Target, a DUF4102 domain-containing protein from Acinetobacter: MTTLAANLLTGIANISRLCMTQSDTDFEINMSLYPTKNELIIYVFKGGYAYAWRNPKKRIEKIRIDLSDPKLAAMNMFEAFTHIENMAKGHRKEAI

Starting antibody Fv, with the heavy chain (HC) and light chain (LC) each numbered sequentially: VH: QVQLVQSGAEVKKPGASVKVSCKASGYDFDYYIDHWVRQAPGQGLEWMGYINSFFDLISYHQNFKDRVTMTRDTSISTAYMELSRLRSDDTAVYYCARSGASYGKSPLKVIWGQGTTVTVSS VL: DIVMSQSPSSLSASVGDRVTITCKSSQSLFYSSTKLNKLAWYQQKPGKSPKLLIYWASNRASGVPDRFSGSGSGTDFTLTISSLQPEDFATYYCQQGYYDYTFGQGTKLEIK

Predicted complex (target, then binder):
């Protein structure tokens, strides 16, 4: 396994941890891997899954990451991670 | 405010190595990229590589990948760049710079160290 | 490698002039995941560290006067200074942040 391939797996693991640790009934983060398309998709459901689907253009953020270029994918995953974590921090502050 | 403070000037002979340090102090980004950039006298900026602090992602420019090593010591908030097999044309000012992610609603912020002069002469 | 080419290499202008510096990349800097063009502009004065002026092609960094503006997309980018001030005489660099963060060769802006 190359160093760059290991970095991709590390990025996927960190995003998965973010999904599991930062999601609640009012803010849900999902991810999907599509190996044949070389694609990772992250969904953020603002207000929770059911609420967000009532106005998906406003309340669902979709982040698509092309995995076909590992160096570019790793950087995109880092940027996506920090973006989603900032949204999660903002959600937690408003809940208090 | 966040500051990047670099180690002092160095004079080296050809064939030696140099290790420049870059210490971060003050409040900082949760996730960031540390870049190393050099500038030879009278010349432009030359990007050497980065280390991503969260993913431990390292990328070196092709021109340096056989001679440069970038590391960090998180316990003292310090990044390092080591350049080996020095030549006279490695004489330059070496900068560290720290950037956050370029995604989200916060403005991109980039912080530069003061530079470290490395002189390589016989 | 992404090659960044700036034009002109040097420029003489007077206080109050409008100047335009161009930057061309060997490939598109558009990140489809973020919908951003990963292009930055820096100002550097002699003996000083570079200072970020513009990020993501057109966004002004904090504290940068509004006479500085960036435009362009894909491979062609422009930095414009609408009315030169004495403190604007410096060297300007574009930098791609698509990957490997390479710089253009620089444009030296001198007083006429």
């Amino acid at each position: 396994m190359t160093t760059l391939a290991a970095n991709l797996l590390t990025g996927i693991a960190n995003i998965s941890r973010l999904c599991m640790t930062q999601s609640d009934t009012d803010f849900e983060i999902n991810m999907s891997l599509y190996p044949t398309k070389n694609e990772l998709i992250i969904y953020v459901f603002k207000g929770g899954y059911a609420y967000a689907w009532r106005n998906p253009k406003k309340r669902i953020e979709k982040i698509r990451i092309d995995l076909s270029d590992p160096k570019l994918a790793a950087m995109n995953m880092f940027e996506a991670f920090t973006h989603i974590e900032n949204m999660a921090k903002g959600h937690r502050k408003e809940a208090i | 405010q966040v500051q990047l403070v670099q180690s002092g000037a160095e004079v080296k002979k050809p064939g030696a190595s140099v290790k420049v340090s870059c210490k971060a102090s003050g409040y900082d980004f949760d996730y960031y990229i540390d870049h190393w950039v050099r500038q030879a006298p009278g010349q432009g900026l030359e990007w050497m590589g980065y280390i991503n602090s969260f993913f431990d992602l390292i990328s070196y420019h092709q021109n340096f990948k056989d001679r440069v090593t970038m590391t960090r010591d998180t316990s003292i908030s310090t990044a390092y760049m080591e350049l080996s097999r020095l030549r006279s044309d490695d004489t330059a000012v070496y900068y560290c710079a720290r950037s956050g992610a370029s995604y989200g609603k916060s403005p991109l912020k980039v912080i530069w160290g003061q530079g470290t002069t490395v002189t390589v002469s016989s | 490698d992404i090659v960044m080419s700036q034009s002109p290499s040097s420029l003489s202008a007077s206080v109050g002039d409008r100047v335009t510096i161009t930057c061309k990349s060997s490939q598109s800097l558009f990140y489809s995941s973020t919908k951003l063009n990963k292009l930055a502009w820096y100002q550097q004065k002699p003996g000083k560290s570079p200072k970020l002026l513009i990020y993501w092609a057109s966004n002004r960094a904090s504290g940068v006067p509004d006479r500085f503006s960036g435009s362009g997309s894909g491979t062609d980018f422009t930095l414009t200074i609408s009315s030169l001030q004495p403190e604007d005489f410096a060297t300007y660099y574009c930098q791609q942040g698509y990957y490997d963060y390479t710089f253009g060769q620089g444009t030296k802006l001198e007083i006429k």

Each effect reported here rests on an interface score for a predicted structure, so neither structures nor outcomes were measured.

Round 1 tried HC D30->G in CDR-H1, which left the score about where it was. The starting design could not be placed reliably on the target, so there were no aspartate contacts to compare against, and the glycine made no consistent contact of its own. The starting sequence remained the working design.

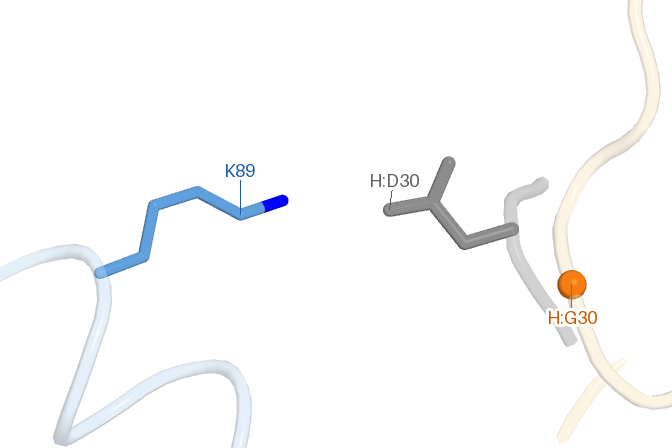
HC D30->G is shown with target K89, with the old side chain in gray, the new residue in orange and the target in blue. In every panel, a dashed line is a polar contact in that particular model; some don't hold up in repeat predictions, and the text doesn't count them.

In round 2, LC T34->H in CDR-L1 was predicted to bind about as well as the working design. The histidine only grazed target N76 and E79. Although its ring can form hydrogen bonds with such polar side chains, none appeared in the model, and the substitution was not kept.

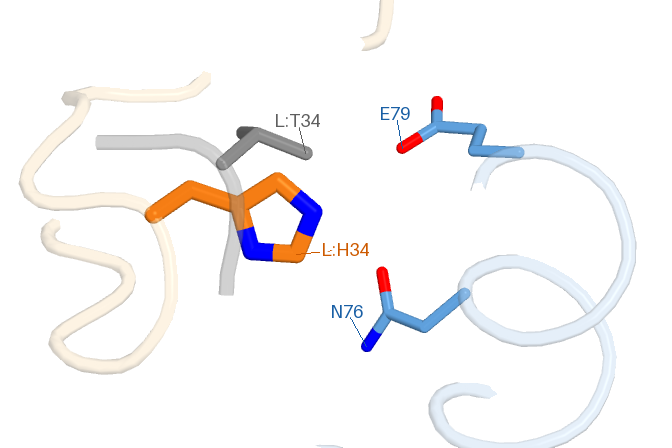
LC T34->H is shown with target N76 and E79.

HC I33->E, in round 3, was inferior by the score. Neither version had a dependable pose, so contacts could not explain the result. The substitution put a charge in place of a hydrophobic CDR-H1 side chain, which would be costly if the position had to be buried against a nonpolar surface. Isoleucine stayed.

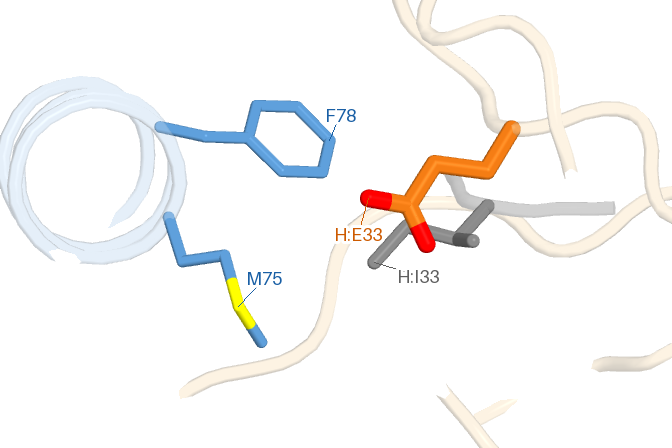
HC I33->E is shown with target M75 and F78.

Round 4 made LC K38->H in CDR-L1, and the variant was predicted to bind worse. Again the placement was uncertain both before and after. Histidine is shorter than lysine and mostly uncharged at neutral pH, so a loss of reach or charge was a possible cause. Lysine was retained.

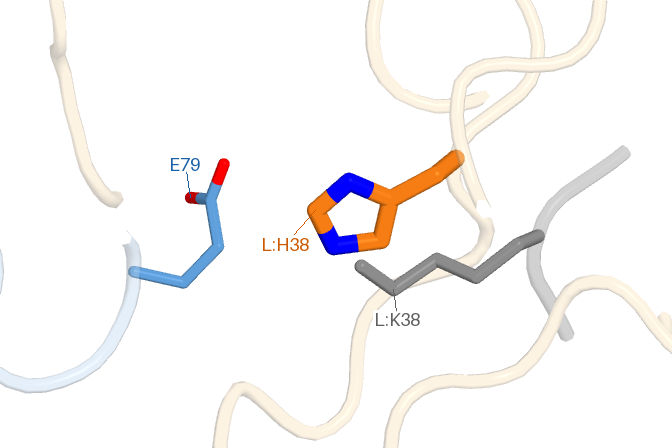
LC K38->H is shown with target E79.

With HC Y31->R in round 5, the design was superior by the score. It now had a defined pose, in which this CDR-H1 arginine lay against target F78 and T82 and formed a salt bridge with target E85. These residues follow one face of a helix, and arginine appeared to suit it by covering the uncharged part with its long stem while its tip reached the carboxylate. Tyrosine could not have supplied that charge. The variant became the working design.

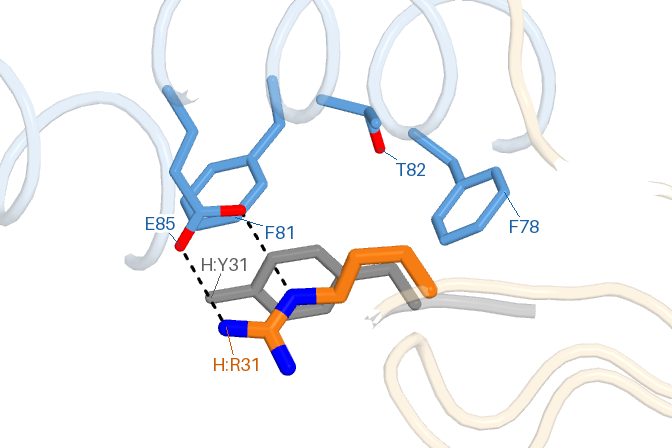
HC Y31->R is shown with target F78, F81, T82 and E85.

Round 6 introduced HC Y103->E in CDR-H3 and was predicted to bind worse. The tyrosine had rested against target I63, E79 and H83, whereas the glutamate variant could no longer be positioned with confidence. A likely reason was that a negative charge fitted poorly between the acidic target E79 and the hydrophobic target I63. The substitution was dropped.

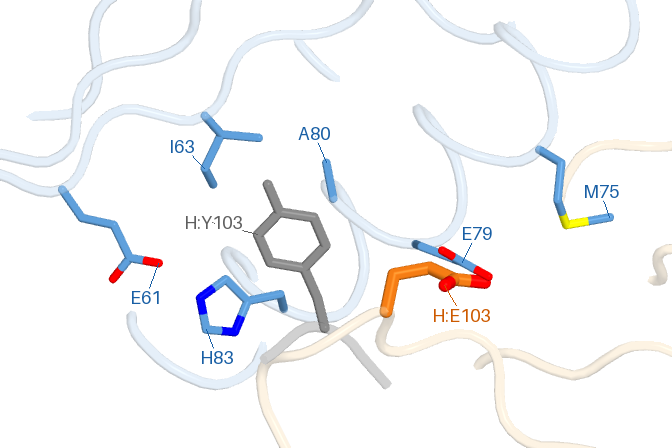
HC Y103->E is laid onto the earlier design's pose, with target residues including I63, E79 and H83.

In round 7, LC G97->Y in CDR-L3 was far superior by the score. Neither the glycine nor the tyrosine held a consistent contact with the target, and two packing interactions disappeared elsewhere: HC Y103 with target E79, and LC Y31 with target L72. The contacts therefore did not explain the large gain. One possibility was that replacing a flexible glycine with a bulky ring steadied the loop or filled space between the two variable domains. LC Y97 was carried forward alongside HC R31.

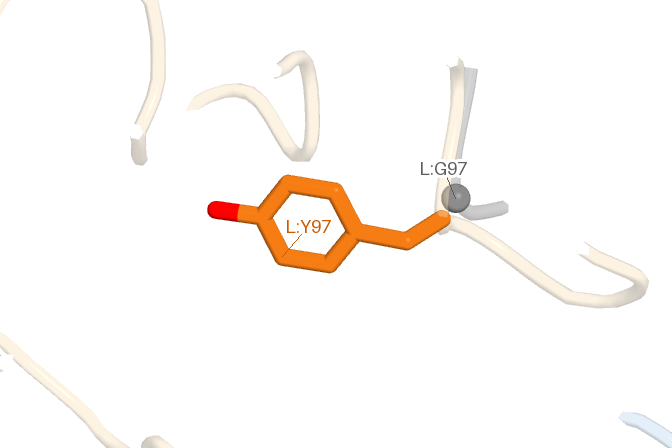
LC G97->Y is shown, with no target residue near enough to be drawn.

HC S102->Y followed in round 8 and was inferior by the score. The serine in CDR-H3 had only brushed target E79, and the much larger tyrosine did no more, although neighboring HC Y103 regained its packing against that glutamate. The ring added bulk without finding a surface of its own and may have strained the loop. The working design kept serine.

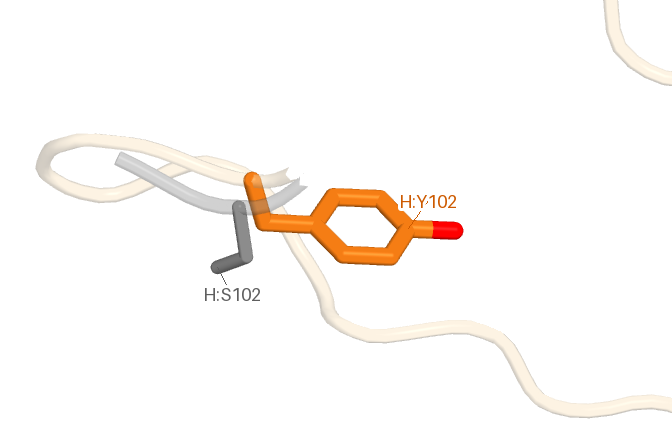
HC S102->Y is shown, with no target residue within drawing range.

Round 9 tested LC S33->N in CDR-L1, which was predicted to bind better. Serine had made a hydrogen bond to the backbone of target R64, in a strand. Asparagine preserved that bond and also packed against target I63 and R64, while HC Y103 again settled against target E79. The amide seemed long enough to add contact yet still well placed to meet the backbone. LC N33 joined the working design.

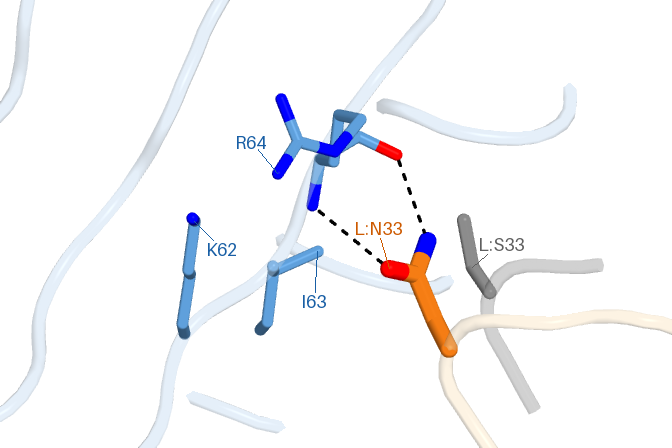
LC S33->N is shown with target K62, I63 and R64.

The substitution in round 10, HC Y103->T, was inferior by the score. Tyrosine had spanned target I63, E79 and H83. Threonine kept target H83 and picked up target T82, but no longer reached the other two. The shorter reach was not necessarily the cause, since a side chain that branches close to the backbone could also have restricted CDR-H3 or sat awkwardly against the helix. Tyrosine remained in place.

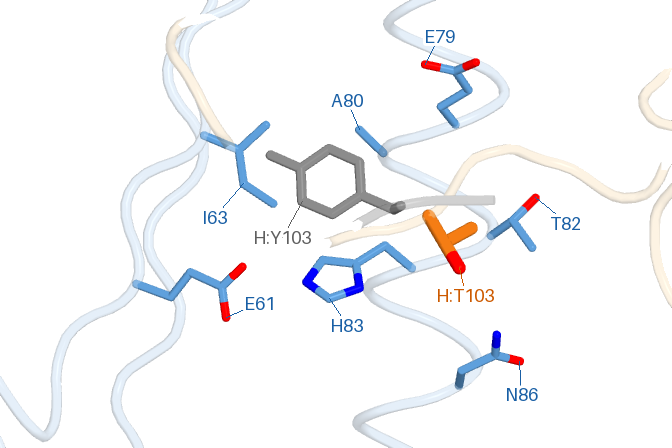
HC Y103->T is shown with target residues including I63, E79, T82 and H83.

In round 11, HC L57->G in CDR-H2 gave a design predicted to bind worse. Leucine had packed against target N7 and A74, linking two helical segments far apart in sequence. Glycine kept only a faint contact with target N7. HC F55 gained packing against target A74, but this apparently did not make up for the missing aliphatic side chain or the added flexibility. Leucine was kept.

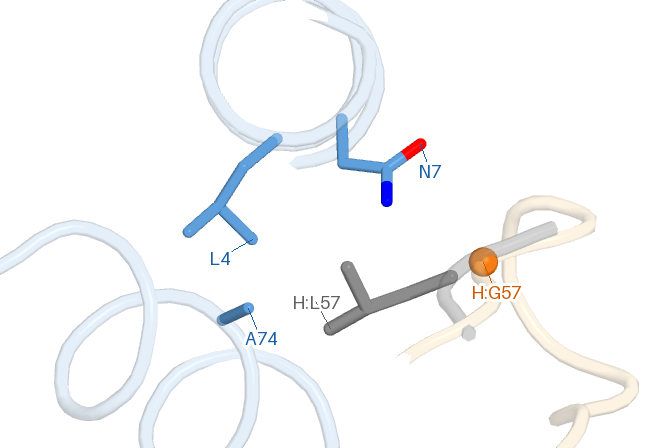
HC L57->G is shown with target L4, N7 and A74.

Round 12 made HC F54->L in the same loop, and the result was inferior by the score. Phenylalanine had contacted target N14, F78 and F81. Leucine held on to the two aromatic residues but lost target N14, and HC A101 also stopped packing against target F78. Hydrophobicity alone seemed insufficient here, with the broad, flat ring probably fitting the aromatic patch more closely. The working design was unchanged.

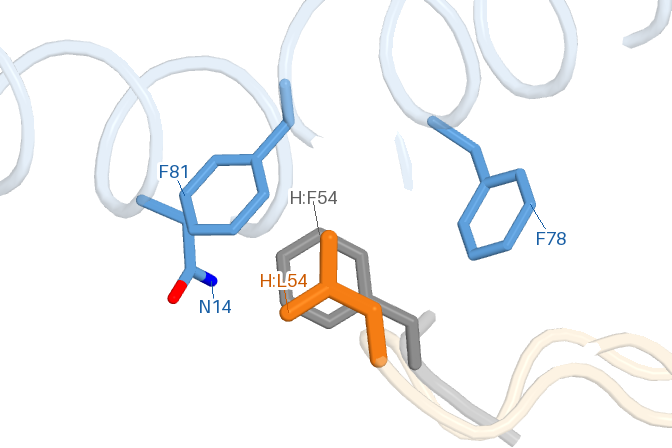
HC F54->L is shown with target N14, F78 and F81.

LC Y99->L in CDR-L3, tried in round 13, was about level with the working design by the score. Tyrosine had packed against target D69, K71 and L72 and formed a hydrogen bond with the aspartate. Leucine retained target K71 and L72 and gave up both interactions with target D69. That bond to a loop residue may have been worth little because water could replace it. The substitution was not adopted.

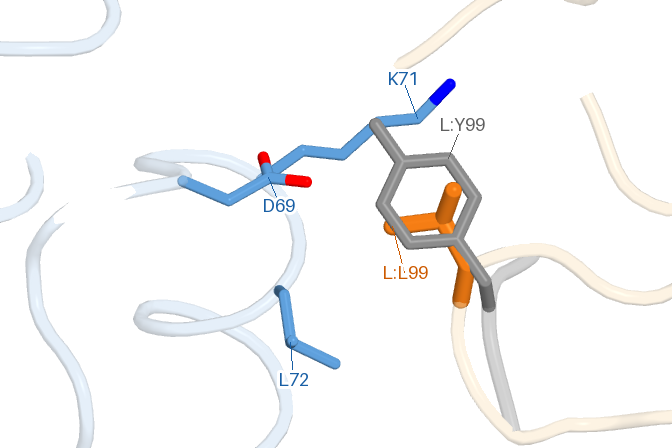
LC Y99->L is shown with target D69, K71 and L72.

Round 14 tried HC Y103->G, and predicted binding was essentially unchanged. The ring's packing against target I63, E79 and H83 gave way to glancing contacts with target E79, T82 and H83. Since the whole side chain could go without a clear cost, the glutamate and threonine results more likely reflected what those residues introduced than what they removed. Glycine's freedom may also have offset some lost packing. The working design kept tyrosine.

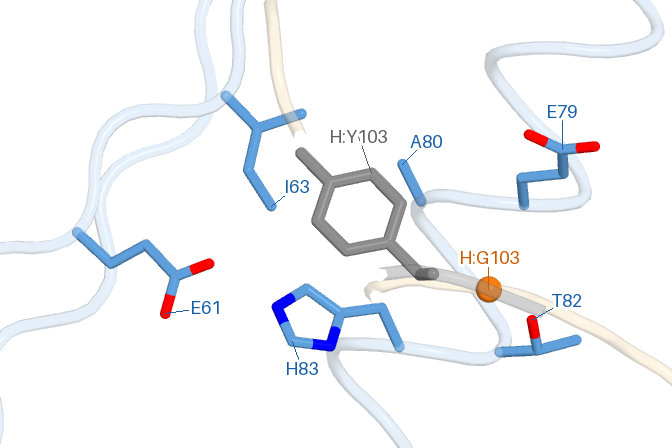
HC Y103->G is shown with target residues including I63, E79, T82 and H83.

For LC N33->Y in round 15, the prediction was worse binding. Tyrosine lay along target R64, I65 and D66, but lacked the asparagine's packing against target I63 and its hydrogen bond to the target R64 backbone. Elsewhere, HC D56 gained packing and a hydrogen bond with target T10, and HC L57 reached target F78, suggesting some shift in the pose. Serine and asparagine had both made the backbone bond, so its loss was a plausible cause. Asparagine stayed.

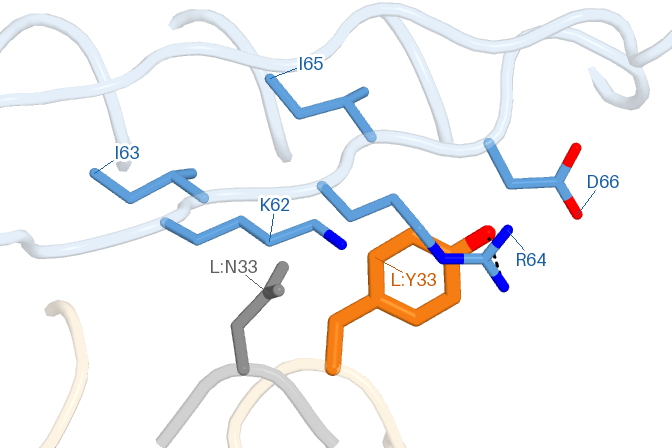
LC N33->Y is shown with target K62, I63, R64, I65 and D66.

In round 16, LC Y99->N was neither clearly superior nor inferior by the score. Asparagine lost the tyrosine's hydrogen bond to target D69 and only skimmed target K71, L72 and M75, while LC K38 gained a hydrogen bond to target N76. That bond may have compensated, but together with the leucine result, the outcome suggested a tolerant position. The substitution was not carried forward.

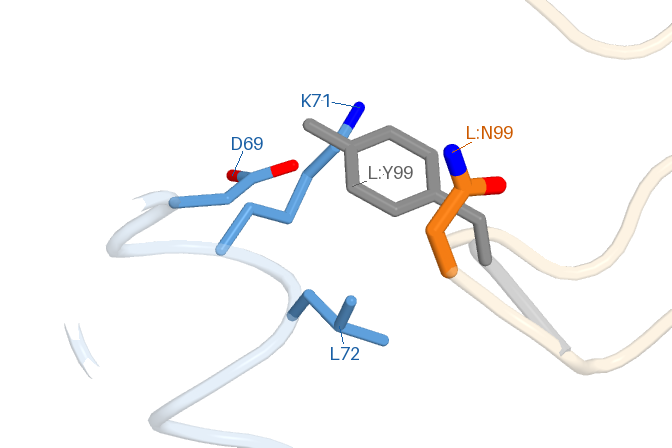
LC Y99->N is shown with target D69, K71 and L72.

Round 17 made HC A101->V in CDR-H3, which was predicted to bind better. Alanine had packed against target F78 and T82, and valine kept both while extending to target E79. Its two extra carbons probably filled a small gap against the helix without displacing the neighbors. The substitution entered the working design.

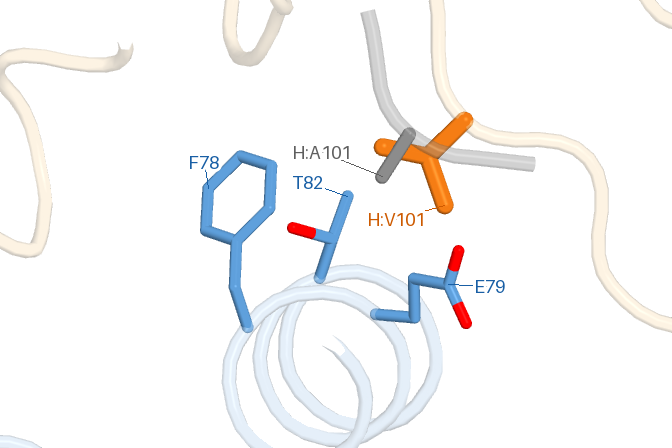
HC A101->V is shown with target F78, E79 and T82.

The best design overall carried HC Y31->R + HC A101->V + LC S33->N + LC G97->Y. It was far superior to the start by the score, and its interface was predicted with confidence.

Its sequence: VH: QVQLVQSGAEVKKPGASVKVSCKASGYDFDRYIDHWVRQAPGQGLEWMGYINSFFDLISYHQNFKDRVTMTRDTSISTAYMELSRLRSDDTAVYYCARSGVSYGKSPLKVIWGQGTTVTVSS VL: DIVMSQSPSSLSASVGDRVTITCKSSQSLFYSNTKLNKLAWYQQKPGKSPKLLIYWASNRASGVPDRFSGSGSGTDFTLTISSLQPEDFATYYCQQYYYDYTFGQGTKLEIK

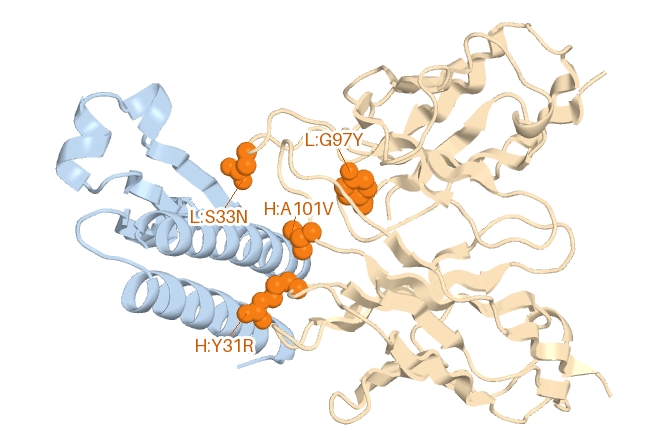
The whole final complex is shown with the target in pale blue, the binder in pale orange and the side chains that differ from the start as orange spheres.

The predictions favored a binder that covered the helical patch around target M75, F78 and F81 with hydrophobic side chains. In the final model, HC I33, N52, F54, F55 and V101 all met target F78, with HC F55 also reaching target G11, N14, M77 and F81. HC I33, Y50 and L57 covered target M75. The comparisons supported an aromatic ring at HC 54, aliphatic side chains at HC 33 and 57, and valine over alanine at HC 101.

Around that patch, the favored design paired opposite charges: HC R31 with target E85, LC K38 with target E79, HC D30 with target K89, and LC D100 with target K71. Substitutions supported the two basic residues, whereas HC D30 was tested only before a pose had emerged and LC D100 was never varied. The predictions also favored a compact polar residue at LC 33, preferably asparagine, to meet the target R64 backbone, and strongly preferred tyrosine to glycine at LC 97, probably for an indirect reason.

The changes to avoid, by these predictions, were glutamate at HC 33 or 103, threonine at HC 103, histidine at LC 38, tyrosine at HC 102 or LC 33, and trimming HC F54 to leucine or HC L57 to glycine. LC 99 accepted leucine or asparagine and HC 103 accepted glycine, so the tyrosines at those positions appeared dispensable despite their modelled contacts.